# Nanobody recognition of a dihydroneopterin aldolase/epimerase domain protein

The target was a dihydroneopterin aldolase/epimerase domain-containing protein from Pseudomonadota.

Target sequence: MNAQAYIELRDLSLKTQIGTYGIHDTKPKVHLLDITLGIDANQVLISSDAMVHIFDYDPLIAEIDRLAQDGHYETQERLMTRIACACVVYSEIKTIELCLRKAPVHNDSGSLGVRLLLNEASTNHLRNSALPKPHQN

Starting nanobody, numbered sequentially: QVQLVESGGGLVQAGGSLRLSCAASGYTSDILIMGWYRQAPGKERELVAGIAWSSGRTYYADSVKGRFTISRDNAKNTVYLQMNSLKPEDTAVYYCAARTYDSIEAYYWGQGTQVTVSS

Predicted structure:
């Protein structure tokens, strides 16, 4: 079966401090995160109505909120990197798409963000760097 | 940076139990995963157990499943390894290890604690 399944989080407002702004600079009012997580279709097409059969994403969302508030970030990219690392802890996640954006950015309008797409190969590469390995040299 | 201090090692007879502790200090909010590795003389350092810090997900080597339990105490920034039904083959230096969001390709290591299981 070639079914595709996703968990989608849209417009998550993050309480975070990113970037350095002078007293006359325009500072963004919001930081918003979108996440799309590719999962196995068996995590959606379940055989019975039980929590053991589904992916519990609540701990991941809590960790993202904690990471957003973990000090001052110079760049959006640093926070995005930490979020991606938090995601790969979950073996159910096959692909990761993140977009972190700030608004307003010009004439009291517009948003400016960074989008990251990790396909199955790059997601697995990051996971293999983060999780425990059977042997350590 | 993160510092790790192990305790709880010692000598025990086969079939016995020990509980190892690893206390983390420093920039502990950056911890992604903590765990235990062991190294017997003449062998490679090998994974024993790991725990993802925020989610509590656990990982075990096949050789210890059902006998060892890893756990954490978030308030104390401490990881425990409960080792039951110990065998002489479990004799090794046990190292606490941590990966952080800033250093996912390498571990921070504790000093190691000796576990000796006599027959």

All structures and binding outcomes described here were computed, not measured.

## Trial 1: Arg57→Tyr

Arg57→Tyr, in the binder's CDR2, was predicted to impair binding. The arginine had lain against the target's Tyr90 and formed a salt bridge with Glu92. Tyrosine touched Val89 and Tyr90 and hydrogen-bonded to Ser91 and Glu92, but the binder moved, breaking CDR1 hydrogen bonds to the target's Arg66 and Asp70. Neutral contacts may have been a poor exchange for the charge pair.

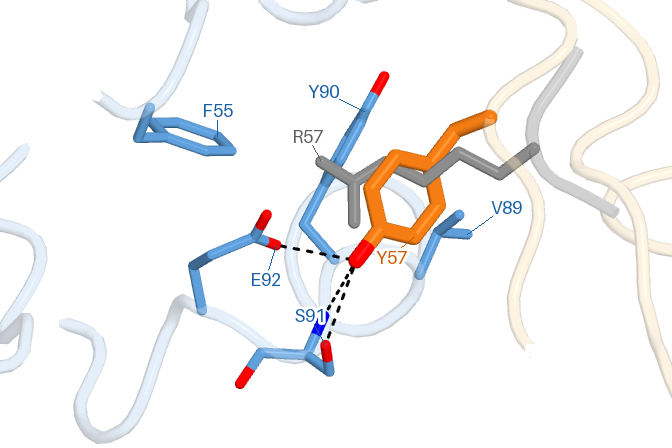
Arg57→Tyr near Val89, Tyr90, Ser91 and Glu92, with the old side chain gray, the new one orange and target residues blue. The close-ups each come from a single predicted structure, whose polar contacts are dashed; a bond that most other predictions lack is treated as absent in the text.

## Trial 2: Tyr59→Leu

With Tyr59→Leu in CDR2, the binder came out behind in the prediction. Tyrosine had rested on the target's Leu131 and Pro132 and hydrogen-bonded to the backbone of Val89. Leucine, shorter and without a hydroxyl, kept none of these contacts, and the binder settled differently. Hydrophobicity alone seemed insufficient here.

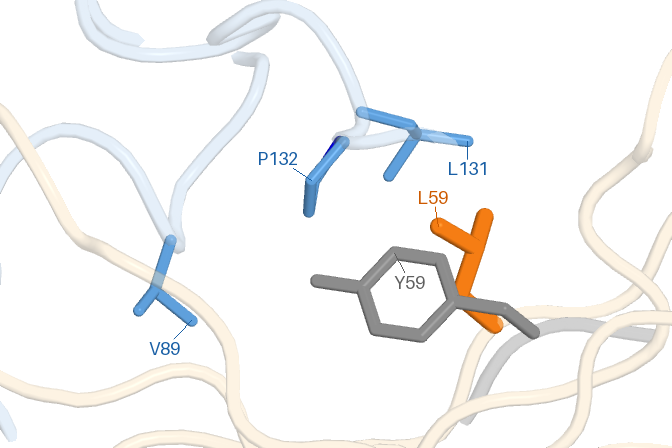
Tyr59→Leu near the target's Val89, Leu131 and Pro132.

## Trial 3: Ser54→Lys

The Ser54→Lys variant was predicted to bind more weakly. This CDR2 serine had touched the target's Glu63, but lysine lay against Arg66 instead of pairing with the glutamate. Repulsion between the positive charges probably contributed, and the binder's position changed.

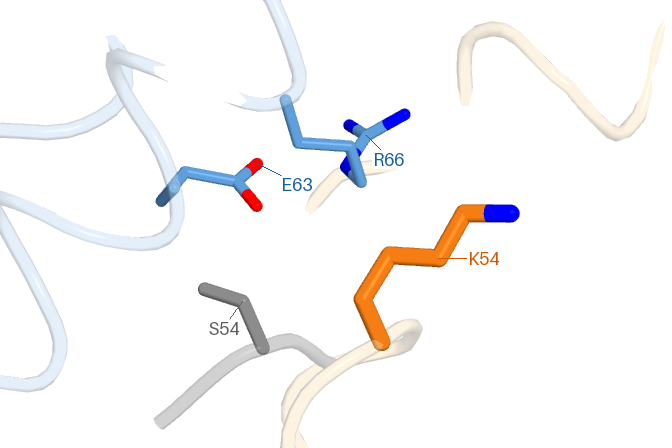
Ser54→Lys with the target's Glu63 and Arg66.

## Trial 4: Tyr27→Phe

Tyr27→Phe, in CDR1, made the nanobody less likely to bind, by the model. Without the hydroxyl that had bonded to the target's Asp70, the ring found no lasting contact. The binder shifted, its Ser29 lost its hydrogen bonds, and its Asp30 switched from the target's Arg82 to Arg66. The hydroxyl may have helped to position the loop.

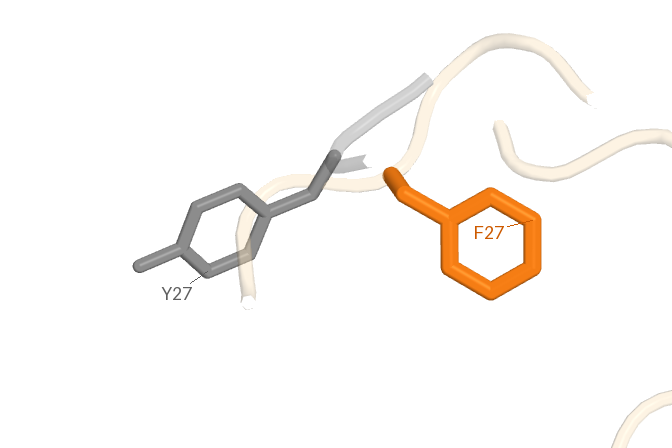
Tyr27→Phe, with the old binder superimposed on the new pose and no target residue near enough to draw.

## Trial 5: Ser29→Trp

Ser29→Trp, also in CDR1, was predicted to bind worse. The binder's backbone kept its hydrogen bond to the target's Arg66, but the serine's bond to Asp70 gave way to ring contacts with both residues. A small hydroxyl apparently suited this charged patch better than a bulky indole.

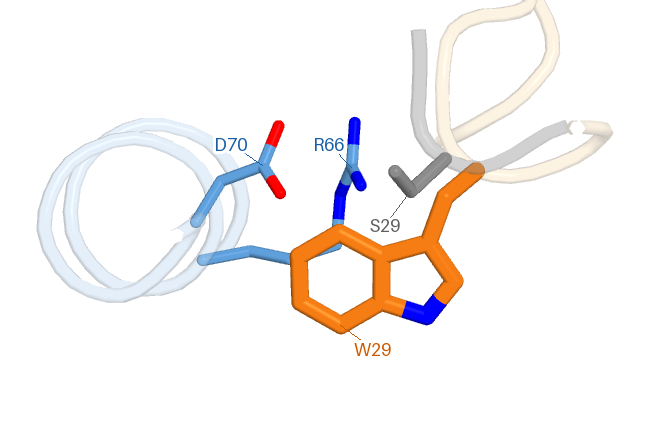
Ser29→Trp beside the target's Arg66 and Asp70.

## Trial 6: Ala52→Val

Ala52→Val, in CDR2, was predicted to improve binding. Alanine had only grazed the target's Val89, whereas valine's extra methyl groups fitted against it. As the binder adjusted, its Ile33 also reached Val89, and its Ser55 touched Pro59 and hydrogen-bonded to Tyr90. These gains evidently outweighed the loss of CDR1 hydrogen bonds to Arg66 and Asp70. The variant became the working design.

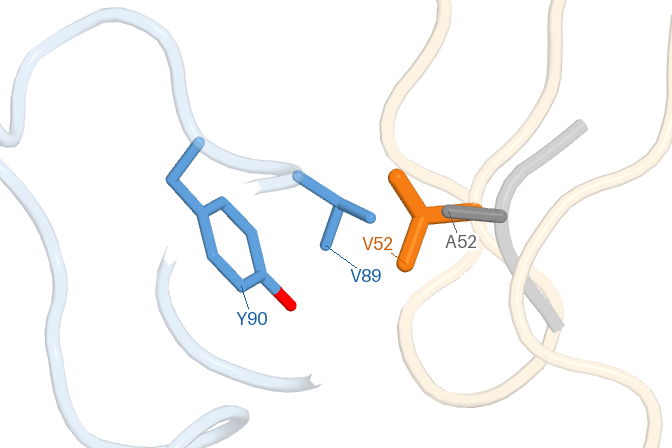
Ala52→Val near the target's Val89 and Tyr90.

## Trial 7: Tyr101→Phe

Against the new working design, Tyr101→Phe in CDR3 came out behind in the prediction. The ring still nestled among the target's Leu67, Arg82, Cys85 and Ala86, but the hydrogen bond to Glu63 disappeared, as did one from the binder's backbone to Arg78. With the ring contacts preserved, the missing hydroxyl was the likeliest cause.

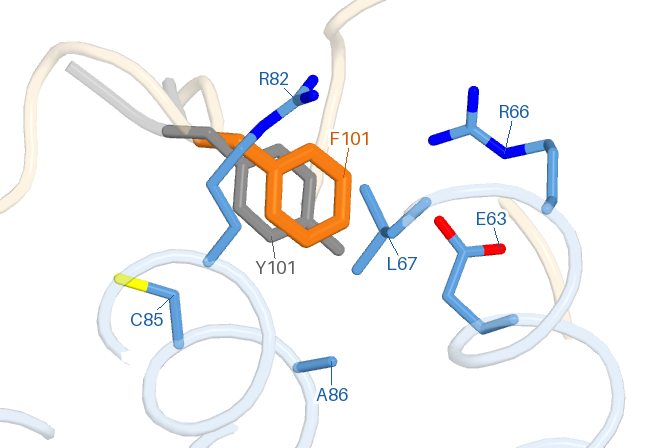
Tyr101→Phe among the target's Glu63, Leu67, Arg82, Cys85 and Ala86.

## Trial 8: Ser55→Ile

The nanobody carrying Ser55→Ile in CDR2 was predicted to bind more tightly. Serine had touched the target's Pro59 and hydrogen-bonded to Tyr90; isoleucine instead laid its nonpolar side chain against Tyr90. The binder moved again, recovering the CDR1 bonds to Arg66 and Asp70 while giving up some contact with Cys85 and Val89, including Tyr59's hydrogen bond. Either the hydrophobic contact or the restored bonds could explain the gain. The mutation joined Val52 in the working design.

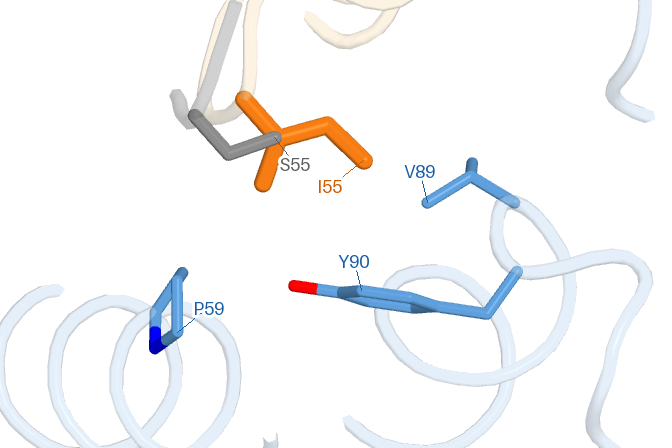
Ser55→Ile with the target's Pro59, Val89 and Tyr90.

## Trial 9: Ile104→Leu

Ile104→Leu, in CDR3, left predicted binding essentially unchanged and was not kept. Leucine still met the target's Cys85 and Ala130, though no longer Ser129. The site seemed to accept either branching pattern in a nonpolar side chain of this size.

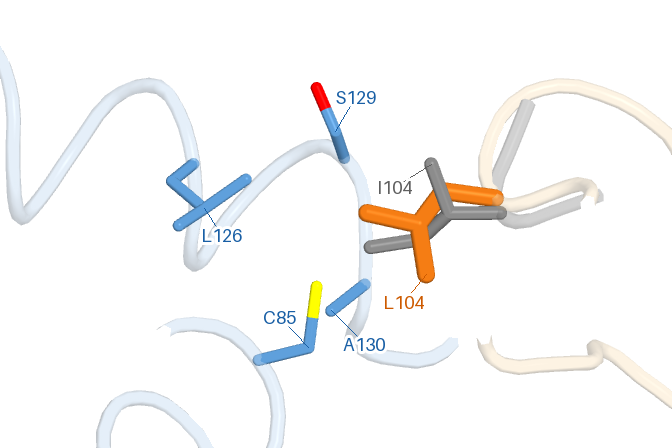
Ile104→Leu near the target's Cys85, Ser129 and Ala130.

## Trial 10: Ser54→Ala

Ser54→Ala came out level in the prediction, so the working design retained serine. Alanine touched the target's Glu63 just as serine had, suggesting that the hydroxyl added little. Both small, neutral residues avoided the encounter with Arg66 seen with lysine.

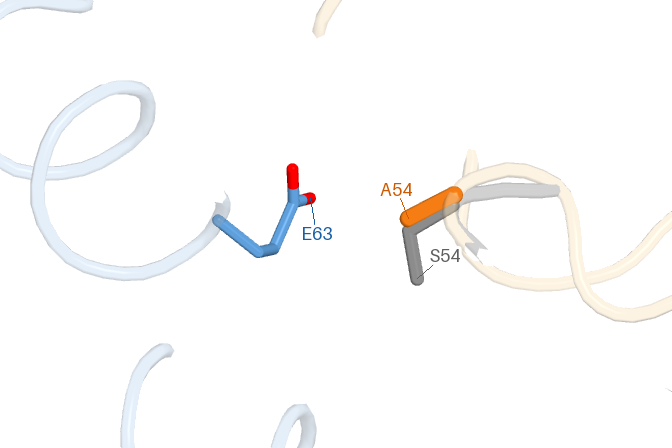
Ser54→Ala beside the target's Glu63.

## Trial 11: Ile33→Val

Ile33→Val, in CDR1, made no clear difference to predicted binding and was set aside. The shorter side chain kept the target's Pro132 but lost Leu131. New contacts elsewhere, including one between the binder's Leu32 and the target's Ala130, may have compensated.

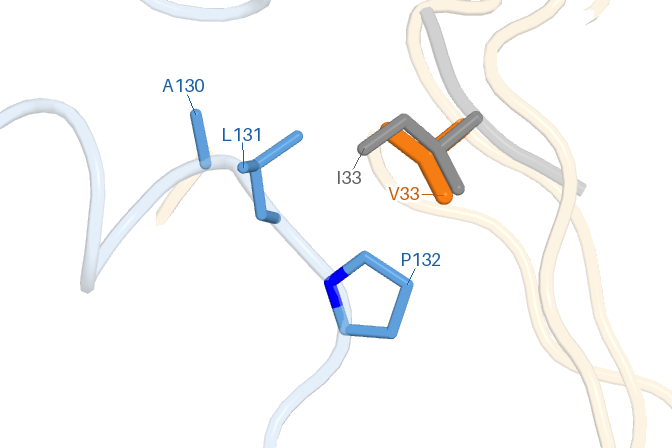
Ile33→Val near the target's Ala130, Leu131 and Pro132.

## Trial 12: Tyr59→Ala

Tyr59→Ala was predicted to impair binding severely. Alanine could not reach the target's Leu131 and Pro132, which the tyrosine had covered. The binder's Ile33 also lost both residues, and its framework Tyr37 lost a hydrogen bond to the backbone of Lys133. The ring therefore seemed to support neighboring contacts along this target loop as well as making its own.

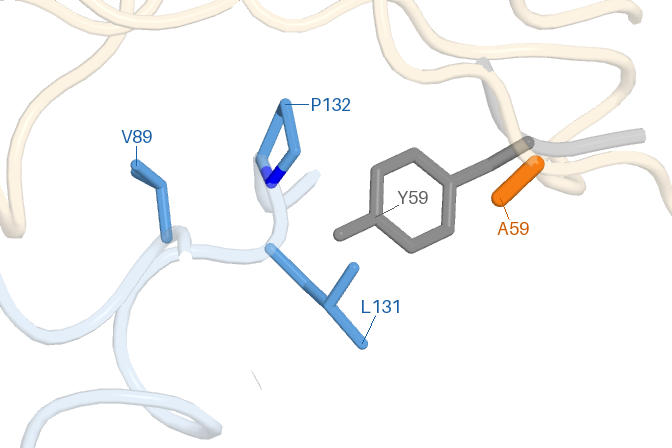
Tyr59→Ala with the target's Val89, Leu131 and Pro132.

## Trial 13: Tyr59→Asn

With Tyr59→Asn, the nanobody was predicted to bind worse. The small amide made no persistent contact in place of the ring's hold on the target's Leu131 and Pro132. The binder shifted, and its framework Tyr37 and Arg45 lost contacts with Gln136. Leucine, alanine and asparagine had all lost touch with the target, pointing to a need for tyrosine's reach and broad face.

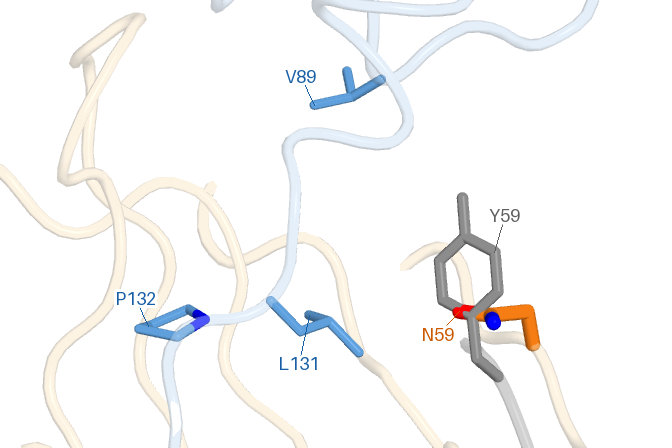
Tyr59→Asn near the target's Val89, Leu131 and Pro132.

## Trial 14: Tyr27→Arg

By the model, the Tyr27→Arg variant was less likely to bind. Tyrosine had touched and hydrogen-bonded to the target's Asp70. Arginine formed a salt bridge there but also brought its charge close to the target's Arg82, which may have cancelled the benefit. Together with the phenylalanine result, this suggested a preference for a neutral hydrogen-bonding group.

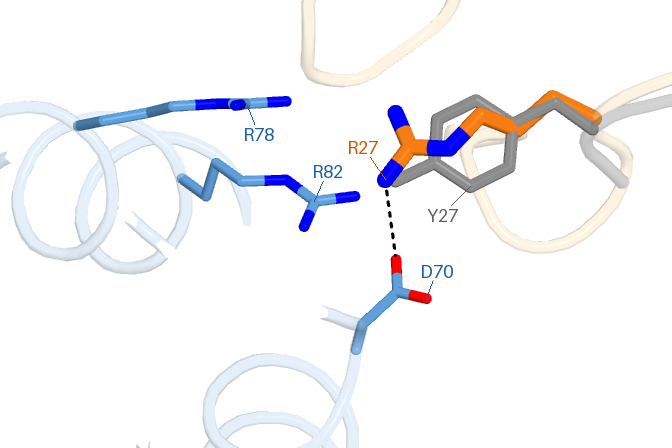
Tyr27→Arg among the target's Asp70, Arg78 and Arg82.

## Trial 15: Asp30→Glu

Asp30→Glu, in CDR1, fell far behind in the prediction. Aspartate had paired with the target's Arg82, and the longer glutamate reached Arg78 as well, so the local contacts did not explain the result. The cost may have come from the accompanying movement of the binder, which separated its Ile33 from the target's Pro132 and its Tyr37 from Lys133 and Gln136.

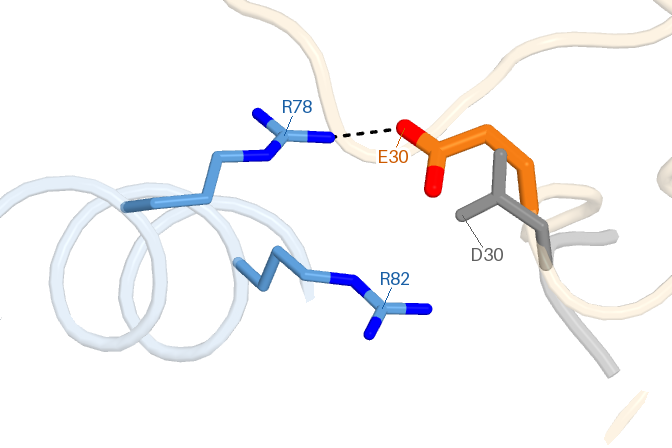
Asp30→Glu with the target's Arg78 and Arg82.

## Trial 16: Arg99→Lys

Arg99→Lys, in CDR3, was predicted to bind better. Arginine had hydrogen-bonded to the target backbone at Ser129, Ala130 and Leu131, but also pressed against the positively charged Lys133. Lysine kept the bonds to Ser129 and Leu131, rested against Ala130 and stayed clear of Lys133, plausibly easing repulsion. The binder's Tyr27 also gained a hydrogen bond to the target's Arg82. The mutation was adopted into the working design.

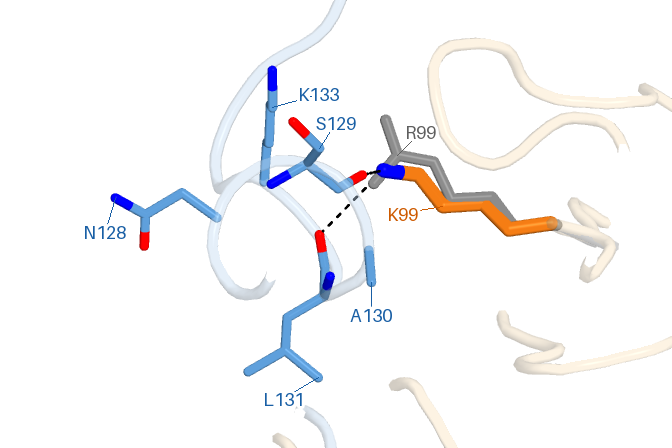
Arg99→Lys near the target's Ser129, Ala130, Leu131 and Lys133.

## The final design

The best design carried Ala52→Val + Ser55→Ile + Arg99→Lys. It was predicted to bind far better than the starting nanobody, and its interface was modelled with confidence.

Final sequence: QVQLVESGGGLVQAGGSLRLSCAASGYTSDILIMGWYRQAPGKERELVAGIVWSIGRTYYADSVKGRFTISRDNAKNTVYLQMNSLKPEDTAVYYCAAKTYDSIEAYYWGQGTQVTVSS

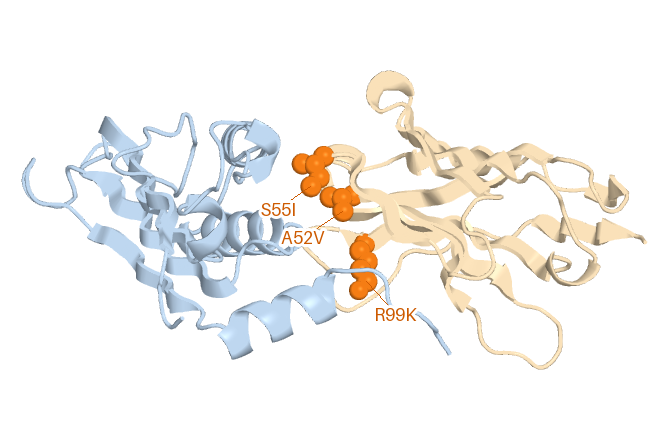
The final complex, with the target pale blue, the binder pale orange and the side chains that differ from the start shown as orange spheres.

## What the target wants from a binder

The predictions favored nonpolar side chains against the target's Val89 and Tyr90, supplied by valine at binder position 52 and isoleucine at 55, with Arg57 alongside to pair with Glu92. On the target's charged face, they favored the binder's Tyr27 and Ser29 as hydrogen-bond partners for Asp70, the short Asp30 opposite Arg82, and Tyr101, whose ring lay against the helices while its hydroxyl reached Glu63.

Along the target's C-terminal stretch, the preferred residues were Tyr59 over Leu131 and Pro132, and Lys99 bonding to the backbone. The binder's framework Tyr37, Arg45, Leu47 and Trp109 also held this stretch, and its Asp102 paired with the target's Arg78, but these were never varied. Conservative changes were tolerated at binder positions 33, 54 and 104.

The predictions disfavored shrinking Tyr59, removing the hydroxyl from Tyr27 or Tyr101, enlarging Ser29, lengthening Asp30, trading Arg57 for tyrosine, and placing positive charge close to the target's Arg66, Arg82 or Lys133. An added salt bridge did not ensure better predicted binding when it came with a nearby like charge or with lost contacts elsewhere.